An asparagine in a surface loop was the most distinctive residue of this site on a Dabb family protein from Bacillota: the starting antibody Fv both packed against it and hydrogen-bonded to it. All structures and outcomes here came from computation, with no affinity measured.

Target sequence, possibly one domain of the protein: MIKHIVFWRMKPEANGNDMHTNIKIAAEKLDEVAKQFPKLRSITHHTCIFSGAHYWDYVEEMEFDDLDALKEWAAFPPHKALHDFVESIRTERAAVDYEF

Starting Fv: VH: QVQLVQSGAEMKKPGASVKVSCKASGYTFTDSYIHWVRQAPGQGLEWMGWIYPKSGNTNYAQKFQDWVTMTRDTSINTAYMELRLRSDDTAVYYCARINGPRIRGAFADWGQGTLVTVSS VL: DIQMTQSPSFLSASVGDRVTITCRASQGIFDELAWYQQKPGKAPKLLIYAADNLQRGVPSRFGGSGSGTEFTLTISSLQPEDFATYYCQQGLIEPYTFGPGTKVEIK

This is the structural model for those sequences.
């Protein structure tokens, strides 16, 4: 199985919304896209409880069957639309992918 | 009742500036972004940018970045759009508001529009 | 930037006809699409938001559908007051962009 963990730092405002609203939109759309992709075994997302230079704002954790499932996810058109939205609201991205 | 009431029509020459006002009522002015959208005669609609009245923060479409300045006066619930005019800037200029979290990214409230005519 | 297209650019229809206008986005926008009606000399009026939600005060003959890249506005029984230009608009990612418009004439 593959674990995919992504951390985001967000713009304070984007698309006429504050950061909290934009994270909520991203989380809702992620949940909706995930229902359409059965090879995604599990998904969680959380907002950081702290702010500051050491902290990220938002984290997503996903589990896939294998590396091919992760590659299919990357090419999945509803996920592409989500990716484009998140690109418009974020400042930084960090990711860790590992087998387990 | 939400209302956005704009200043009257203007006639200007290229190189001049115009400052259009948008007075808001019927909601808490500092709670909503004010957007500006223009429409050239016989043409479609073009988004220009927004101001957030609480902070004064702005975001402009790249096309207008060096030409437009958006400001507000929270004491009189009024937003302003100032544009340094070129010959092709003849248009009706609208202020508009996205009404709450249910109507995301859609403009539920519009001002009546302000015609700005640029002639040499 | 997300480009929006509309089809047809103009149509003529009789009172009582069912009218369909199509809007396409250059990339996926989920359901973040709005429809506006604009009459000459007036500001645009919001009809539909989030692809298929009827704005308060809009007659029930107006309906929206679609998701992703293709969307439709339908007027189930065209009325004389529906003579206007109709615009779609994506509200997902700035710059917010509008379709070029569909002019509806009643004859």
């Amino acid at each position: 199985m593959i674990k995919h963990i992504v951390f985001w730092r967000m713009k304070p405002e984007a698309n006429g919304n504050d950061m909290h609203t934009n994270i909520k939109i991203a989380a809702e759309k992620l949940d909706e896209v995930a229902k359409q992709f059965p090879k995604l075994r599990s998904i969680t997302h959380h907002t950081c409880i702290f702010s500051g230079a050491h902290y990220w704002d938002y984290v997503e954790e996903m589990e896939f069957d294998d590396l091919d499932a992760l590659k299919e996810w990357a090419a999945f058109p509803p996920h592409k639309a989500l990716h484009d939205f998140v690109e418009s609201i974020r400042t930084e991205r960090a990711a860790v992918d590992y087998e387990f | 009742q939400v209302q956005l009431v704009q200043s009257g029509a203007e006639m200007k020459k290229p190189g001049a500036s115009v400052k259009v006002s948008c007075k808001a009522s019927g909601y808490t002015f500092t709670d909503s972004y004010i957007h500006w959208v223009r429409q050239a005669p016989g043409q479609g609609l073009e988004w220009m940018g927004w101001i957030y009245p609480k902070s004064g923060n702005t975001n402009y479409a790249q096309k207008f970045q060096d030409w437009v300045t958006m400001t507000r006066d929270t004491s009189i619930n009024t937003a302003y759009m100032e544009l340094r005019l070129r010959s092709d800037d003849t248009a009706v200029y609208y202020c508009a508001r996205i009404n709450g979290p249910r109507i995301r990214g859609a403009f539920a409230d519009w001002g009546q529009g302000t015609l700005v005519t640029v002639s040499s | 930037d997300i480009q929006m297209t509309q089809s047809p650019s103009f149509l003529s229809a009789s009172v009582g006809d069912r009218v369909t206008i199509t809007c396409r986005a250059s990339q996926g926008i989920f359901d973040e699409l709005a429809w506006y009606q604009q009459k000459p000399g007036k500001a645009p009026k919001l009809l539909i938001y989030a692809a298929d939600n009827l704005q308060r005060g809009v007659p029930s003959r107006f309906g929206g559908s679609g998701s992703g890249t293709e969307f439709t506005l339908t007027i189930s029984s065209l009325q004389p007051e529906d003579f206007a230009t109709y615009y779609c608009q994506q509200g997902l990612i700035e710059p917010y962009t509008f379709g070029p418009g569909t002019k509806v004439e009643i004859k």

Numbering ran sequentially along each chain. The asparagine, target N15, was held by light-chain CDR-L3, while heavy-chain CDR-H1 and CDR-H2 met target E13, G16 and N17 in the same loop. The rest of the site was helical, including I25, E28, K29 and the stretch from A81 to S88. Each candidate was compared with the parent sequence, meaning the best design up to that point.

## Candidate 1: light-chain E32F

The predicted effect of light-chain E32F was favorable for binding. In CDR-L1, E32 had packed and formed a salt bridge with target K29; F32 rested on target I25 instead. Heavy-chain P101 gained contact with target T21, while some packing elsewhere disappeared, including heavy-chain R104 on I25. Covering a hydrophobic side chain plausibly outweighed the lost ion pair. E32F entered the parent sequence.

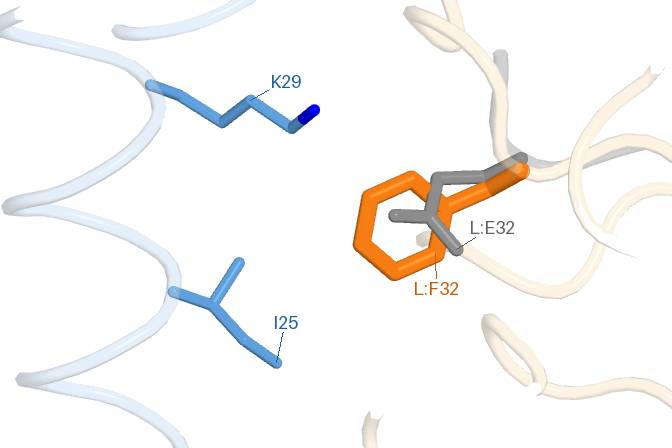
Light-chain E32F with target I25 and K29, showing the old side chain in gray, the new in orange and target residues in blue. Only one of the repeated predictions is pictured each time, with dashes for its possible hydrogen bonds; the text goes by what most predictions agree on, which may be fewer bonds.

## Candidate 2: light-chain G28L

In the model, light-chain G28L appeared to leave the binder far worse at binding. G28, in CDR-L1, had only grazed target A81, and with leucine the complex could not be placed reliably. The loop may have needed glycine's small size or backbone freedom. G28 stayed.

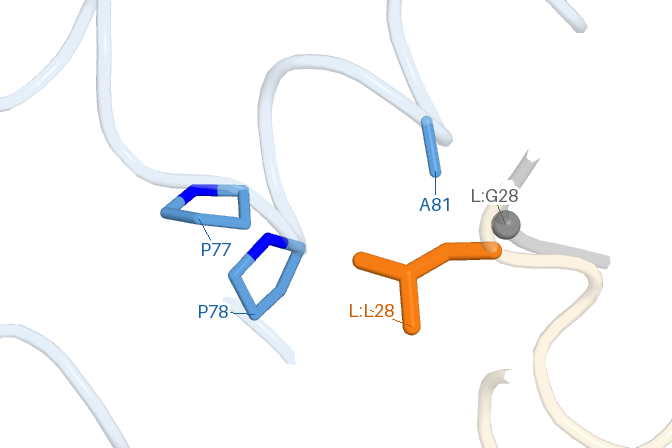
Light-chain G28L with target P77, P78 and A81.

## Candidate 3: heavy-chain Y33M

The heavy-chain Y33M variant was predicted to engage the target about as strongly as the parent sequence did. In CDR-H1, Y33 had hydrogen-bonded to target E13 and packed on G16. Methionine lost that bond but lay against E13, G16 and N17, while heavy-chain Y52 picked up packing on E13 and light-chain Y96 on N15. The added packing perhaps offset the loss. The substitution was not kept.

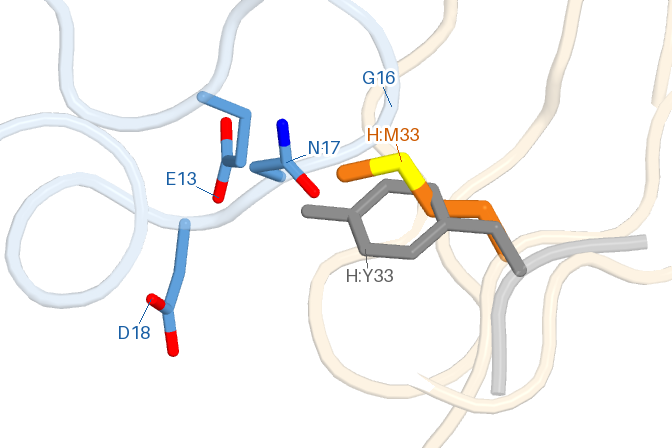
Heavy-chain Y33M with target E13, G16, N17 and D18.

## Candidate 4: heavy-chain Y33P

Versus the parent sequence, heavy-chain Y33P bound better in the prediction. Proline kept tyrosine's contact with target G16 but not its bond to E13. Heavy-chain S55 now hydrogen-bonded to E13, and heavy-chain Y52 and light-chain Y96 gained the same packing as with methionine. The benefit may therefore have come through the neighbors. Y33P was carried forward.

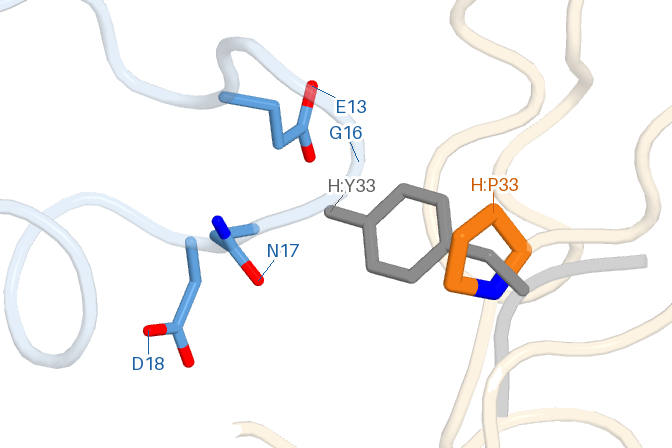
Heavy-chain Y33P with target E13, G16, N17 and D18.

## Candidate 5: light-chain L92R

Per the model, light-chain L92R probably impaired recognition severely. In CDR-L3, L92 had packed on target F85 and bonded to N15 through its own backbone. The arginine variant gave no dependable complex, possibly because a charged group suited this hydrophobic contact poorly. L92 was retained.

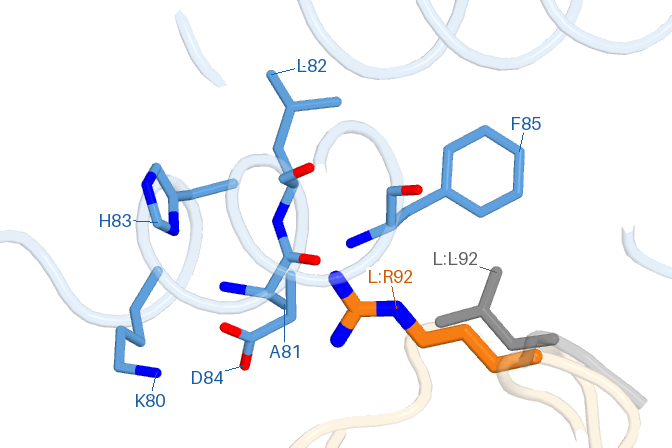
Light-chain L92R, laid onto the earlier design's pose, with target A81, D84 and F85.

## Candidate 6: heavy-chain P33Y + light-chain L92E + I93L

The binder was altered by heavy-chain P33Y + light-chain L92E + I93L, and its predicted grip was greatly loosened. P33 had touched target G16, L92 had met N15 and F85, and I93 had packed on D84, F85 and S88. No trustworthy arrangement replaced these contacts. A carboxylate near acidic D84 was one suspect, but the three effects could not be separated. None was kept.

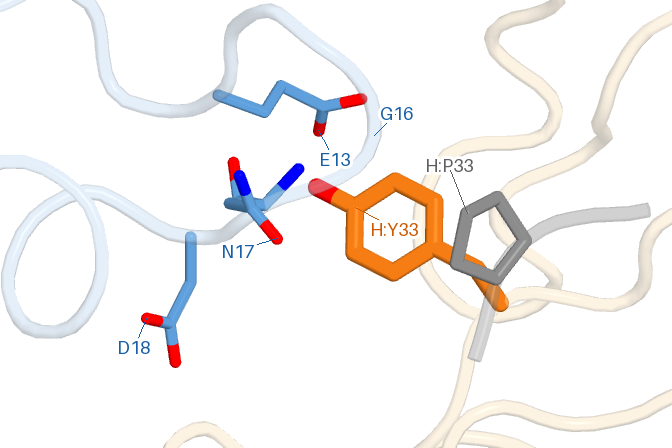
Heavy-chain P33Y with target E13, G16, N17 and D18.

## Candidate 7: heavy-chain Y52K

The computed effect of heavy-chain Y52K was strongly unfavorable for binding. Like Y52, the lysine in CDR-H2 packed on target E13, and it added a salt bridge there. However, heavy-chain S55 and N57 lost their hydrogen bonds to E13, and heavy-chain P33 left G16. An exposed ion pair was apparently poor compensation for that network. Y52 stayed.

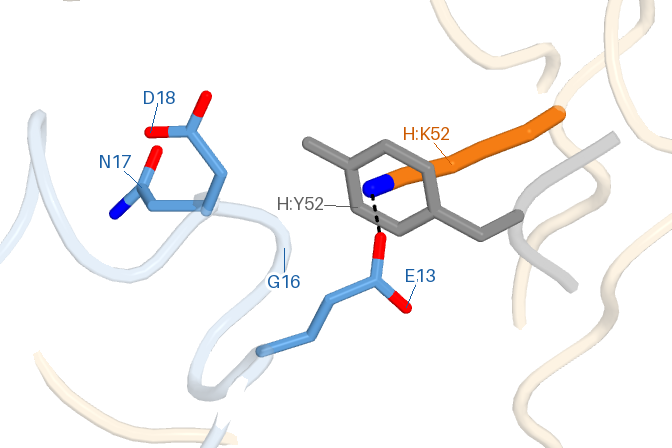
Heavy-chain Y52K with target E13, G16, N17 and D18.

## Candidate 8: heavy-chain W50Y + Y52F + light-chain G28P

In the model, heavy-chain W50Y + Y52F + light-chain G28P appeared to weaken binding. In CDR-H2, Y50 kept tryptophan's packing on target G16 and added hydrogen bonds to the N15 and G16 backbone, while F52 extended its reach from E13 to G16 and N17. P28, like glycine, only brushed A81.

Meanwhile, N15 lost its bond to the light-chain L92 backbone and its packing with light-chain Y96. This disturbance may have outweighed the gains, though no single substitution could be blamed. The parent sequence stood.

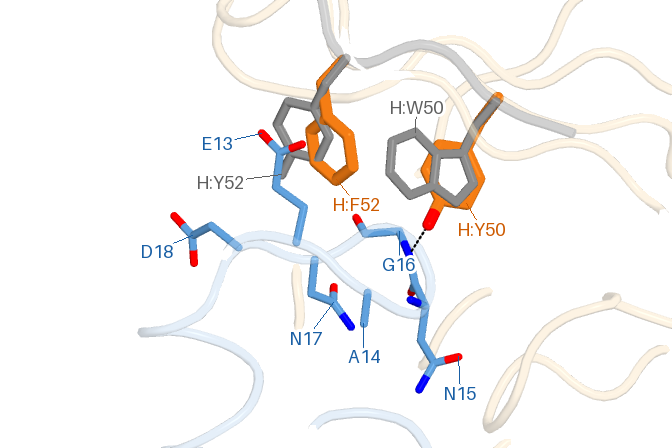
Heavy-chain W50Y + Y52F with target E13, N15, G16 and N17.

## Candidate 9: light-chain I93L

The light-chain I93L variant was predicted to engage the target far less strongly than the parent sequence did. I93 had fitted against target D84, F85 and S88, whereas its isomer yielded no reliable complex. Isoleucine branches closer to the backbone, so shape probably mattered beyond hydrophobicity. This substitution alone could have accounted for candidate 6, and it was dropped.

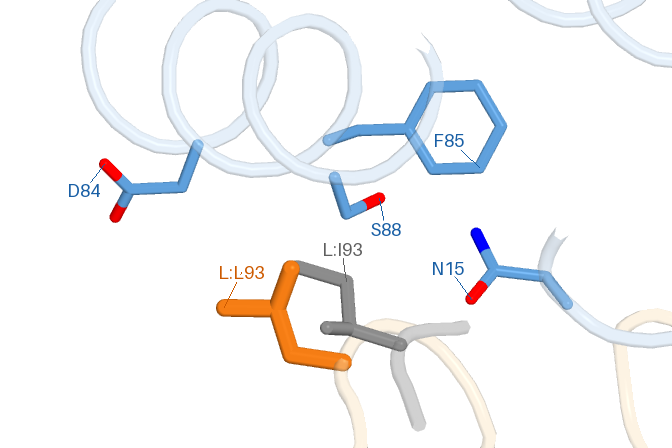
Light-chain I93L with target N15, D84, F85 and S88.

## Candidate 10: light-chain F30Y

Versus the parent sequence, light-chain F30Y bound far worse in the prediction. F30, in CDR-L1, had nestled against target K29, A81 and L82; with tyrosine, the binder's position became uncertain. The added hydroxyl may have lacked room or a polar partner in this largely nonpolar spot. F30 was retained.

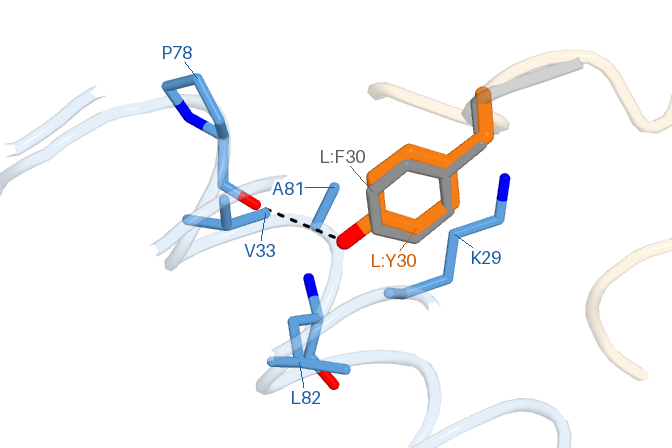
Light-chain F30Y with target K29, V33, A81 and L82.

## Candidate 11: heavy-chain P33E + R104S + light-chain I93F

Per the model, heavy-chain P33E + R104S + light-chain I93F probably did serious harm to recognition. No credible complex emerged. E33 put an acid near target E13, where proline had touched G16. S104 removed the CDR-H3 salt bridge to target E28, along with a like-charge approach to K29. F93 enlarged the side chain facing D84, F85 and S88. Any of these could have contributed, and all were discarded.

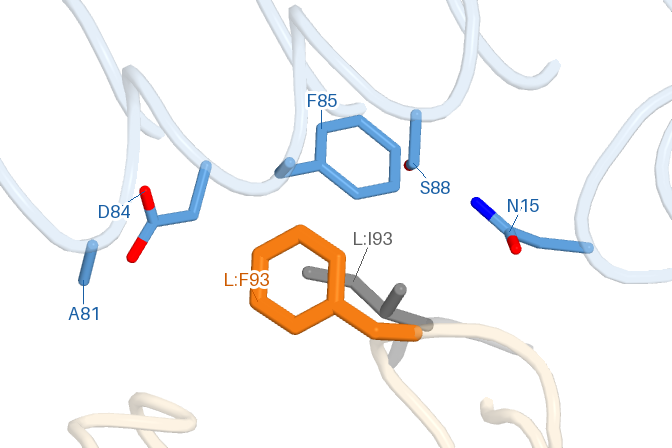
Light-chain I93F, laid onto the earlier design's pose, with target D84, F85 and S88.

## Candidate 12: light-chain E94L

The binder was altered by light-chain E94L, which sharply loosened its modelled grip. In CDR-L3, E94 had packed on target N15, bonded to it through its own backbone, and used its carboxylate to reach the N15 and G16 backbone. Leucine left the complex without a reliable placement, suggesting that this loop needed a polar partner. E94 stayed.

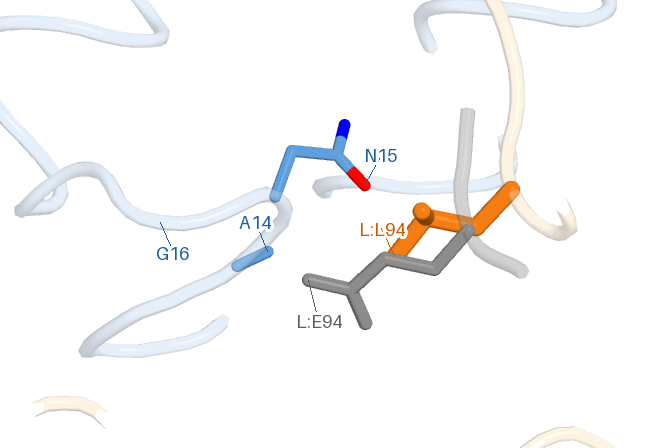
Light-chain E94L with target A14, N15 and G16.

## Candidate 13: light-chain E94D

The predicted effect of light-chain E94D was favorable for binding. Aspartate kept the packing and its own backbone bond to target N15, but lost glutamate's side-chain bonds to the loop backbone. Heavy-chain W50 gained packing on target A14. The shorter acid may have let the loop sit more snugly while keeping its surroundings polar, although the contacts did not fully explain the gain. E94D joined the parent sequence.

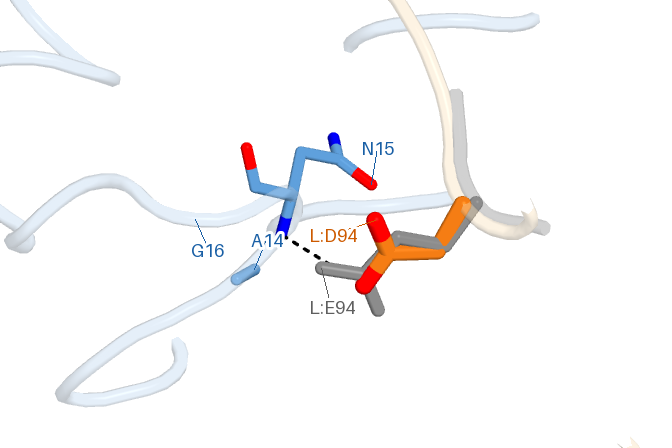
Light-chain E94D with target A14, N15 and G16.

## Candidate 14: heavy-chain S55T

In the model, heavy-chain S55T appeared to leave binding about the same. Threonine preserved this CDR-H2 position's hydrogen bond to target E13 and added packing there, while heavy-chain Y52 lost a contact with N17. Either small hydroxyl side chain seemed adequate, and S55 remained.

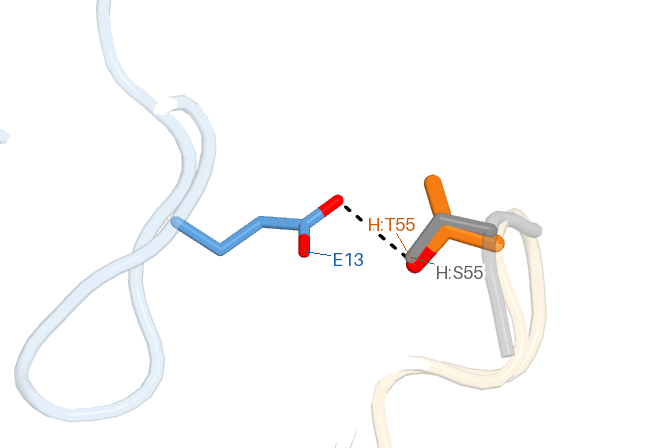
Heavy-chain S55T with target E13.

## Candidate 15: heavy-chain P33Y + G100S + light-chain L92F

The heavy-chain P33Y + G100S + light-chain L92F variant was predicted to engage the target more strongly than the parent sequence did. Where proline had touched only target G16, Y33 packed on E13, G16 and N17 and hydrogen-bonded to E13 and the backbone of N17 and D18. Neither glycine nor serine at CDR-H3 position 100 made lasting target contact. F92 gave up leucine's backbone bond to N15 but covered A81 as well as F85.

Light-chain F30 regained target V33, while heavy-chain W50 left E13 and Y52 left N17. Broader packing plausibly helped, but no substitution could be credited alone, especially as proline had earlier beaten tyrosine. All three were kept.

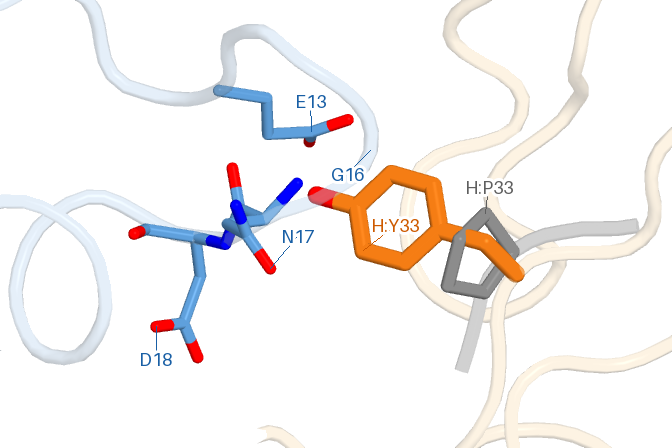
Heavy-chain P33Y with target E13, G16, N17 and D18.

## What the predictions favored

Candidate 15 was the overall best, with a confidently modelled interface and far better predicted binding than the start. It carried heavy-chain G100S + light-chain E32F + L92F + E94D, with heavy-chain position 33 back at tyrosine.

Final Fv: VH: QVQLVQSGAEMKKPGASVKVSCKASGYTFTDSYIHWVRQAPGQGLEWMGWIYPKSGNTNYAQKFQDWVTMTRDTSINTAYMELRLRSDDTAVYYCARINSPRIRGAFADWGQGTLVTVSS VL: DIQMTQSPSFLSASVGDRVTITCRASQGIFDFLAWYQQKPGKAPKLLIYAADNLQRGVPSRFGGSGSGTEFTLTISSLQPEDFATYYCQQGFIDPYTFGPGTKVEIK

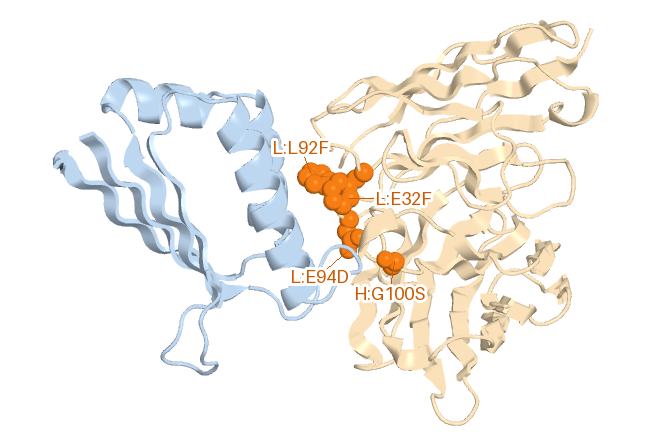
The whole final complex, with the target pale blue, the binder pale orange and side chains that differed from the start as orange spheres.

On the target's helices, the predictions favored closely fitted nonpolar light-chain residues: F32 on I25, F30 among K29, V33, A81 and L82, F92 on A81 and F85, and I93 against D84, F85 and S88. Salt bridges from heavy-chain R104 to E28 and light-chain D31 to K29 persisted, though neither was tested alone.

On the target's loop, they favored hydrogen bonding backed by aromatic packing. N15 suited the short acid of light-chain D94, alongside Y96. The region around E13 and G16 suited heavy-chain W50, Y52 and N57, with serine or threonine at 55 and a context-dependent choice of tyrosine or proline at 33.

The predictions argued against lysine at heavy-chain 52 and, in the light chain, leucine at 28 or 94, arginine at 92, and even the conservative-looking F30Y and I93L.